Q: What chemical problem does this site pose?

A: The target is the polymerase nucleotidyl transferase domain-containing protein from Nocardioides, possibly one domain of it. Its site mixes two surfaces. One is greasy, built from leucines on a helix, with a phenylalanine and prolines nearby. The other is charged, with several aspartates close together, a glutamate and an arginine. A binder has to cover the grease while placing charges opposite their partners. The binder here is an 82-residue minibinder with three helices. Every structure and outcome below is a model's computed prediction of binding; none is a measurement.

The target sequence: MTGKRARVLEPETFSGAGPRAEALLRHRDEVLDVVQSYGGRDVHVFGSVARGTDHDGSDIDLVFFEDRPVSLLASLWMHRQLNEILGASVDVFAAGELPPRTLDAIAPDAVLL

The starting binder, which is the first parent sequence: MKRSKKKLKLKKKIQKIFDEMYDIMREMAERDGFDEEFVDDELDFLRDLLDDLDDDDEEEVYDLFKELYNFLKKKYRKIKKQ

Co-folded model of the target and the binder:
Amino acid sequence: MTGKRARVLEPETFSGAGPRAEALLRHRDEVLDVVQSYGGRDVHVFGSVARGTDHDGSDIDLVFFEDRPVSLLASLWMHRQLNEILGASVDVFAAGELPPRTLDAIAPDAVLL
Amino acid sequence: MKRSKKKLKLKKKIQKIFDEMYDIMREMAERDGFDEEFVDDELDFLRDLLDDLDDDDEEEVYDLFKELYNFLKKKYRKIKKQ
């Protein structure tokens, strides 16, 4: 679990390795605003984008933290909005909906947006 | 008054999709460690949509259930890969 540091996508890392990282950084504030509108905060990127291995077909994988459960319907609406904003396939998860095992598995690669 | 055969066919499709989502969500709770209360609450919501179904809503609910099902399948598959 602690073998790899979480990494934050920052302006100095803006040059990102791939097109999904570029899209995400370009629309960072919009993404955060959408997630916040559904009660989420502390959006993290994981998967290929966080590892710097994304390509044109890659999903953008996001996890956020919430104080109250986000319903399946609200999750679908968030998914639609984020896909539209980013022009890409976005998988967004509330941390509280994930099994602890799954959250532990993604934590080493997760980078704060 | 109603188009019985079209309505019956669409309602059957919606029911079938609900049954598929039910199976996935039960597996999430029983085998994959998802919170039982969360799963139960979401299934109750989906069942309420199905139970309240009327002629004016059928196509919209069908489209919604298709989208929810595809969303749930992708999400679940992605989680299992982690």

Q: What does a variant do with four mutations: aspartate 32 to glutamate in helix 1, phenylalanine 34 to tryptophan in a loop, and lysine 78 to proline and isoleucine 79 to methionine in helix 3?

A: Computed binding goes down, and the parent sequence stays. Lysine 78 had salt bridges with target Asp59, Asp61 and Asp91, and isoleucine 79 packed against target Phe93, Leu98 and Pro99. Their replacements make no steady contact. Tryptophan 34 only grazes target Glu97, and residue 32 hardly matters either way. A likely reason is that proline, which has no charge and fits poorly inside a helix, disturbs this end of helix 3, but the four mutations are not separated.

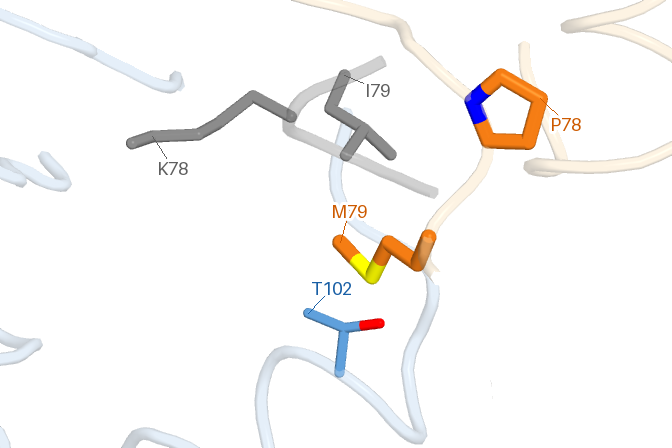
Lysine 78 to proline and isoleucine 79 to methionine, with the old side chains gray, the new ones orange and target Thr102 blue; the old binder is laid onto the new pose. Dashes in these pictures mark polar contacts in a single prediction; the text goes by what most predictions agree on, which may be fewer bonds.

Q: What follows from phenylalanine 34 to methionine in the loop, glutamate 42 to glutamine in helix 2 and lysine 74 to arginine in helix 3?

A: Up goes computed binding, and this variant becomes the parent sequence. Arginine 74 keeps the hydrogen bond to target Ser89 and the salt bridge with Asp91, and adds one with Asp59. Glutamine 42 keeps its contacts with target Ser71 and Leu72, while methionine 34 holds Glu97 but loses Pro99. The extra charge pairing may help, though the gain belongs to the trio.

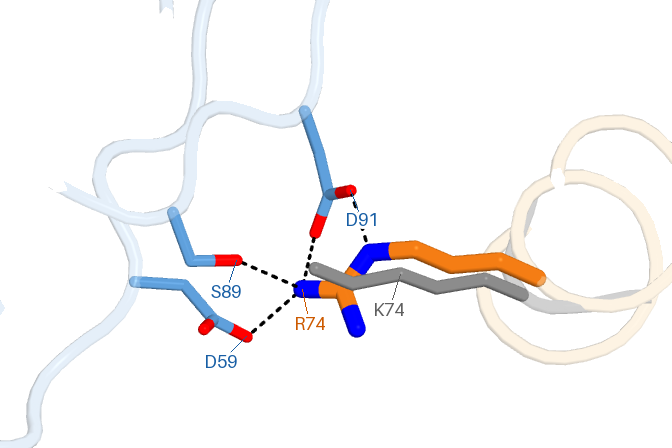
Lysine 74 to arginine, near target Asp59, Ser89 and Asp91.

Q: How does the new parent sequence respond to leucine 64 to aspartate, in helix 3?

A: Computed binding goes down, so the mutation is dropped. Leucine 64 packed against target Leu73; aspartate gives that up and forms a salt bridge with target Arg80 instead. The new charge pair apparently does not repay the lost greasy contact.

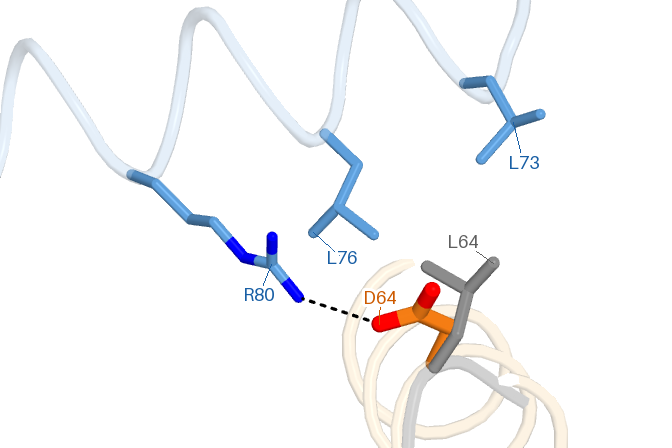
Leucine 64 to aspartate, near target Leu73, Leu76 and Arg80.

Q: And if leucine 64 to aspartate comes with leucine 8 to lysine and aspartate 32 to leucine, both in helix 1?

A: This time computed binding goes down by a large margin, and the parent sequence is unchanged. Aspartate 32 had a salt bridge with target Arg101; leucine 32 trades it for packing on Pro99. Aspartate 64 now finds no steady partner at all, and residue 8 touches nothing before or after. Losing both a charge pair and a greasy contact probably hurts, but the share of each mutation is unknown.

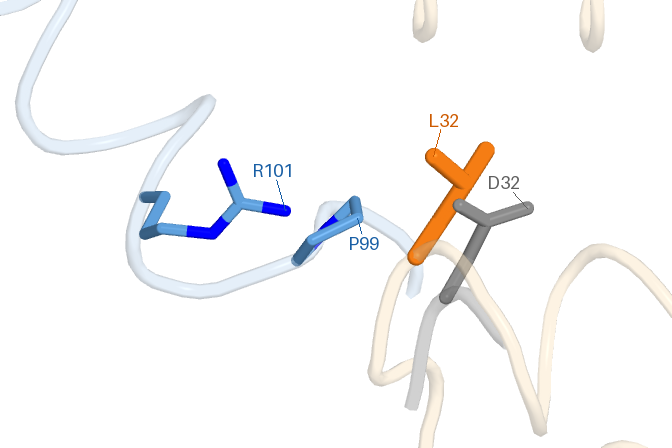
Aspartate 32 to leucine, near target Pro99 and Arg101.

Q: What does aspartate 40 to glutamate do in helix 2?

A: Computed binding stays about level, and the parent sequence is kept. Neither side chain makes a steady contact with the target, and the charge is the same, so a small effect is unsurprising.

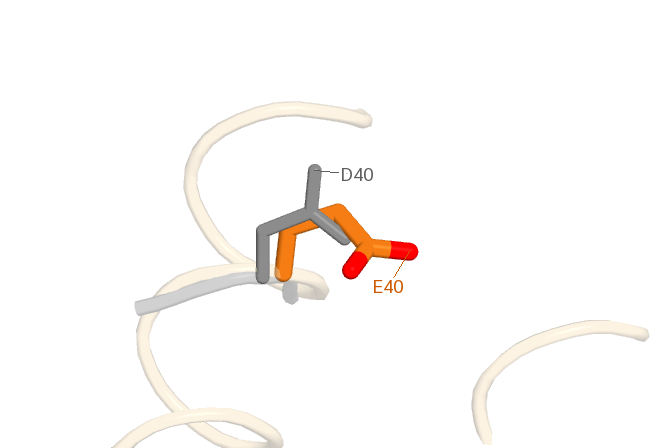
Aspartate 40 to glutamate, with no target residue close enough to be drawn.

Q: What becomes of a variant with leucine 46 to isoleucine in helix 2, plus glutamate 67 to aspartate, leucine 68 to methionine and phenylalanine 71 to glutamine in helix 3?

A: Computed binding goes down, far down, and the variant is set aside. Residues 67 and 68 keep their contacts, and isoleucine 46 even gains packing on target Leu72. The clearest change is at 71: phenylalanine packed on target Leu72, Ser75, Leu76 and His79, while glutamine keeps His79, hydrogen-bonds to Ser75 and leaves both leucines. A polar side chain is probably a poor match for them, though four mutations share the result.

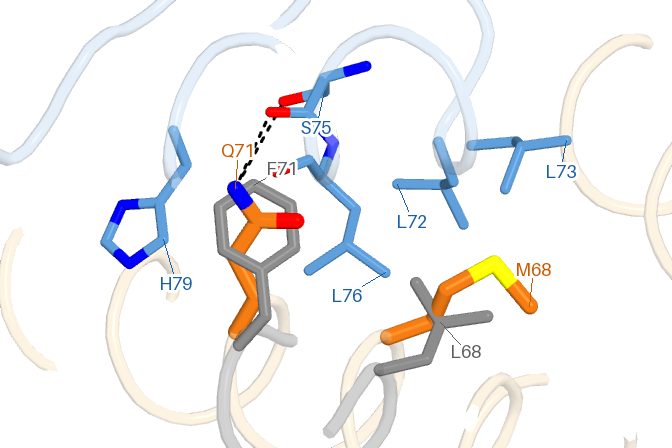
Phenylalanine 71 to glutamine and leucine 68 to methionine, near target Leu72, Leu73, Ser75, Leu76 and His79.

Q: What if leucine 68, in helix 3, becomes phenylalanine?

A: Computed binding goes down; leucine stays. Phenylalanine 68 still packs on target Leu72 and Leu76, as leucine did, but the binder's neighbouring leucine 64 loses its hold on target Leu73. The larger ring may crowd that neighbour.

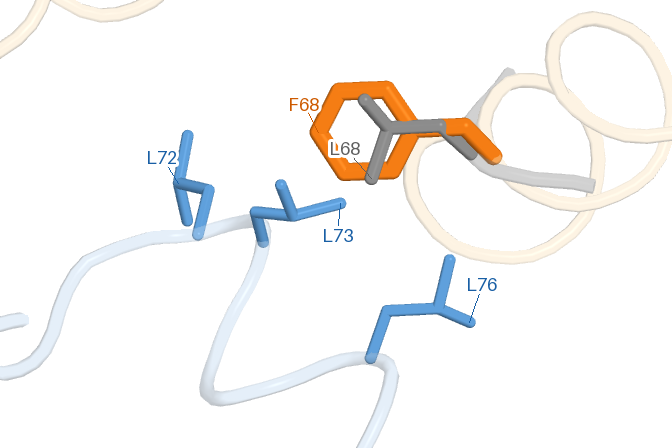
Leucine 68 to phenylalanine, near target Leu72, Leu73 and Leu76.

Q: What does glutamate 67 to phenylalanine change, also in helix 3?

A: The variant is rejected, because computed binding goes down. Glutamate 67 both packs on target Leu76 and forms a salt bridge with Arg80. Phenylalanine keeps only the packing. The uncharged ring cannot pair with the arginine, which plausibly explains the loss.

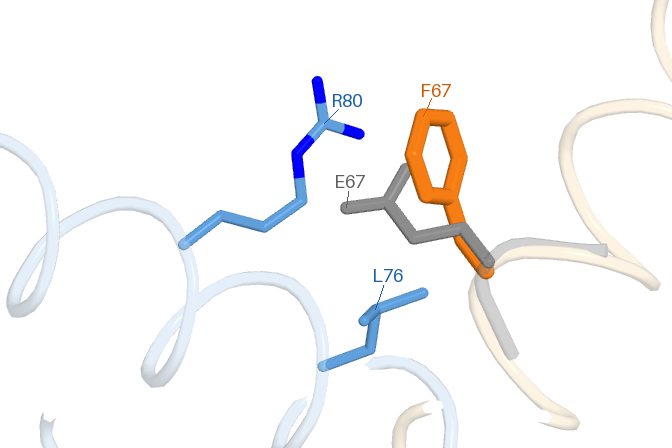
Glutamate 67 to phenylalanine, near target Leu76 and Arg80.

Q: What is the effect of lysine 78 to tyrosine, toward the end of helix 3?

A: Hardly any: computed binding stays about where it was, and the parent sequence keeps its lysine. The contacts, however, change completely in kind. Lysine's salt bridges with target Asp59, Asp61 and Asp91 disappear, and tyrosine packs on Phe46, Phe93 and Ile106. Aromatic packing may roughly make up for the lost charge pairs.

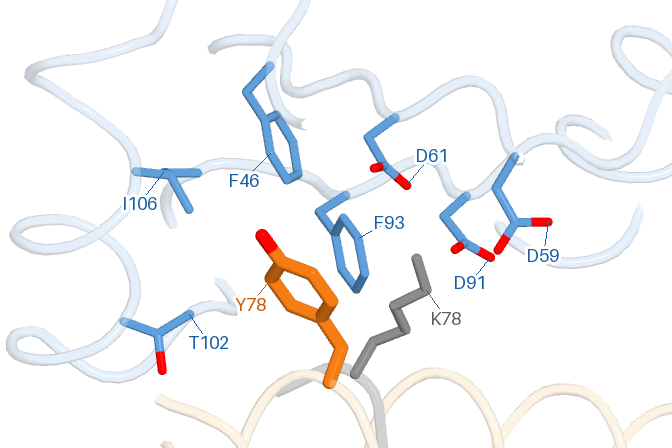
Lysine 78 to tyrosine, near target Phe46, Asp59, Asp61, Asp91, Phe93, Thr102 and Ile106.

Q: How does phenylalanine 71 to valine fare in helix 3?

A: Computed binding goes down, and the mutation is not carried forward. Of phenylalanine's four partners on the target, Leu72, Ser75, Leu76 and His79, valine keeps only His79. It is probably too small to reach the rest.

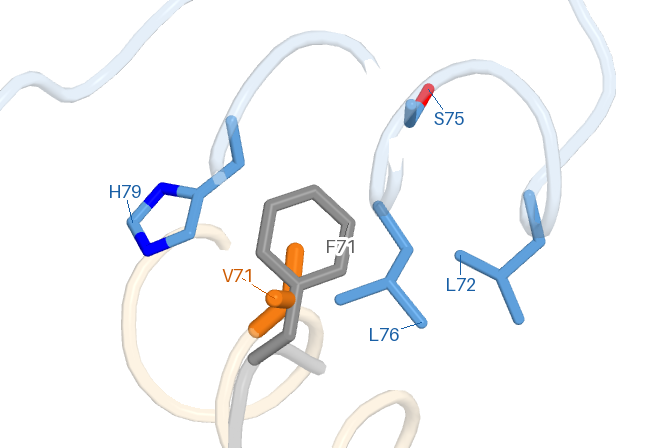
Phenylalanine 71 to valine, near target Leu72, Ser75, Leu76 and His79.

Q: What of tyrosine 22 to arginine and methionine 25 to tyrosine in helix 1, phenylalanine 71 to leucine in helix 3, and glutamine 82 to leucine at the chain's end?

A: With all four, computed binding goes up, and the variant becomes the parent sequence. Leucine 71 keeps all four of phenylalanine's contacts. Leucine 82 holds target Thr102 and Ile106 and adds Phe46, a greasy partner that suits it better than glutamine. Tyrosine 25 loses most of methionine's contact with target Leu72, and residue 22 touches nothing. Which mutation drives the gain cannot be told.

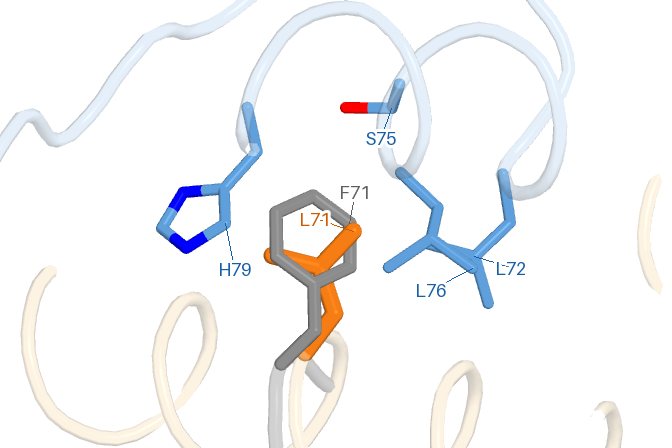
Phenylalanine 71 to leucine, near target Leu72, Ser75, Leu76 and His79.

Q: What does phenylalanine 45 to asparagine do in helix 2?

A: Computed binding goes up, and asparagine 45 joins the parent sequence. This happens although phenylalanine's packing on target Leu73 is lost and asparagine merely grazes Ser71. Other binder residues gain: methionine 34 reaches target Leu98, phenylalanine 38 reaches Gly96, and glutamine 42 adds a hydrogen bond to the backbone of Val70. Perhaps the smaller side chain lets the neighbours settle closer.

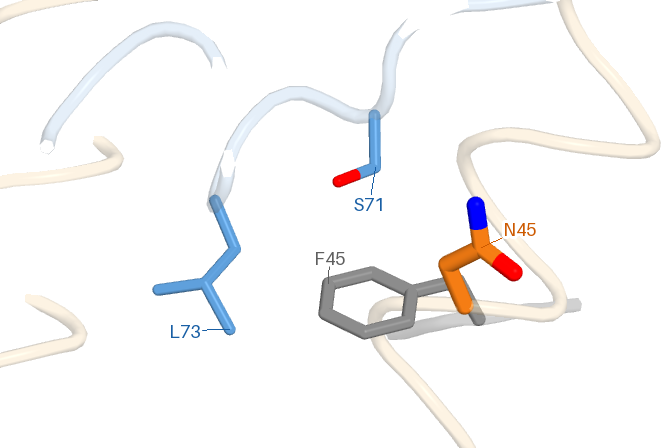
Phenylalanine 45 to asparagine, near target Ser71 and Leu73.

Q: What happens with glutamate 67 to aspartate on its own?

A: There is little to choose between them: computed binding is about the same, and glutamate remains. Aspartate keeps the packing on target Leu76 and the salt bridge with Arg80, as its matching charge would suggest. Elsewhere, methionine 34 loses target Leu98 and lysine 75 loses a hydrogen bond to Ser75, without much apparent cost.

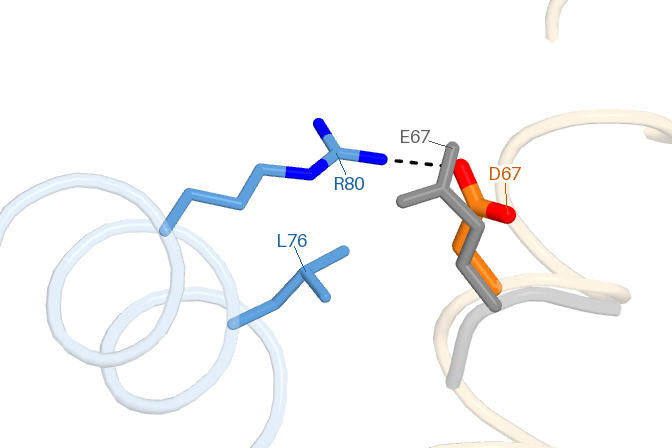
Glutamate 67 to aspartate, near target Leu76 and Arg80.

Q: And aspartate 32 to leucine alone, in helix 1?

A: Computed binding goes down, so aspartate stays. Leucine 32 does pack on target Pro99, which aspartate only grazed. But methionine 34 loses its packing on target Glu97, Leu98 and Pro99, so the new contact seems to come at a neighbour's expense.

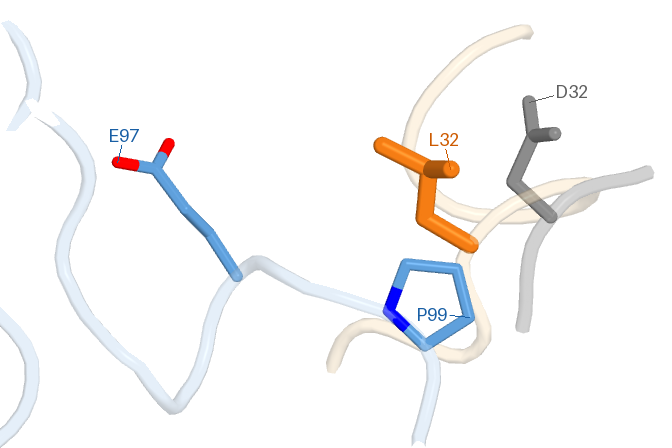
Aspartate 32 to leucine, near target Glu97 and Pro99, with the old binder laid onto the new pose.

Q: Does the picture change when aspartate 32 to leucine is joined by leucine 68 to alanine and lysine 81 to asparagine, both in helix 3?

A: Computed binding is roughly unchanged, and the parent sequence stands. Alanine 68 keeps target Leu72 but loses Leu73 and Leu76, as expected of a smaller side chain. Leucine 32 barely meets the target, and residue 81 has no steady contact in either form. The contacts don't explain why this trio holds level when leucine 32 alone does not.

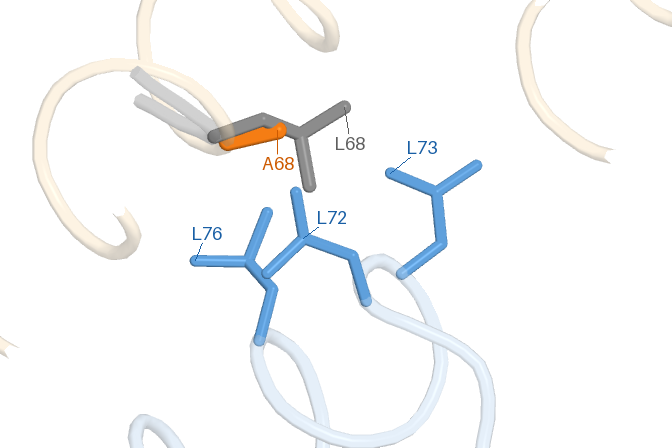
Leucine 68 to alanine, near target Leu72, Leu73 and Leu76.

Q: What results from leucine 64 to valine, leucine 72 to arginine, lysine 75 to leucine and isoleucine 79 to serine, all in helix 3?

A: Computed binding goes down sharply, and the variant is discarded. The model cannot place it reliably, so its new contacts cannot be read. In the parent sequence, lysine 75 has a salt bridge with target Glu97 and isoleucine 79 packs on Phe93, Leu98 and Pro99. Removing that charge and that greasy side chain together plausibly weakens the predicted interface, but no single mutation can be blamed.

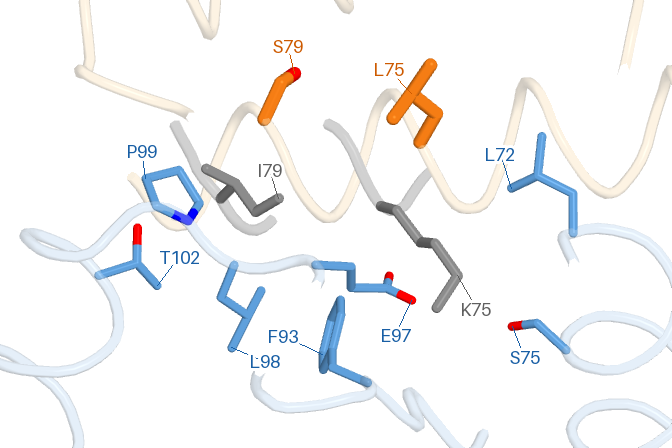
Lysine 75 to leucine and isoleucine 79 to serine, near target Leu72, Ser75, Phe93, Glu97, Leu98, Pro99 and Thr102.

Q: Which design ends up best?

A: The variant that introduced asparagine 45, which also carries the mutations accepted before it. Its computed binding is far above that of the starting binder.

The final binder: MKRSKKKLKLKKKIQKIFDEMRDIYREMAERDGMDEEFVDDQLDNLRDLLDDLDDDDEEEVYDLFKELYNLLKRKYRKIKKL

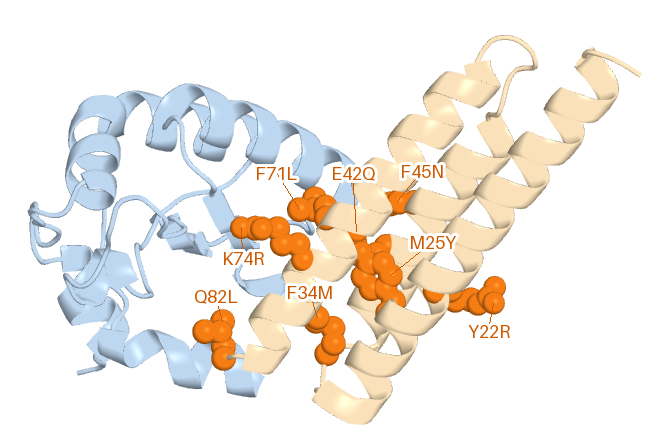
The whole final complex, with the target pale blue, the binder pale orange and the side chains that differ from the start shown as orange spheres.

Q: What does this target want from a binder?

A: The predictions favor a helix 3 that is greasy where it meets the target's leucines and charged where it meets its acids and arginine.

For the leucine patch, keep leucine at 64 and 68. Aspartate fails at 64, and phenylalanine does at 68, although alanine 68 is tolerated in one combination. Position 71 wants a side chain long enough to span the patch: leucine or phenylalanine, not valine, and probably not glutamine.

For the charges, keep an acid at 67 to face target Arg80; glutamate and aspartate do about equally well. Arginine 74 and lysine 75 suit the target's acidic residues, though neither was tested alone. At 78, lysine and tyrosine come out level, while proline appears only in a variant that lost.

At the edges, isoleucine 79, methionine 34 and leucine 82 pack on greasy parts of the target, but the evidence for each comes from combined mutations. Asparagine at 45 is favored over phenylalanine, a reminder that losing a contact can still help. Avoid leucine at 32 on its own, and avoid swapping a greasy contact for a charge just because an arginine is near.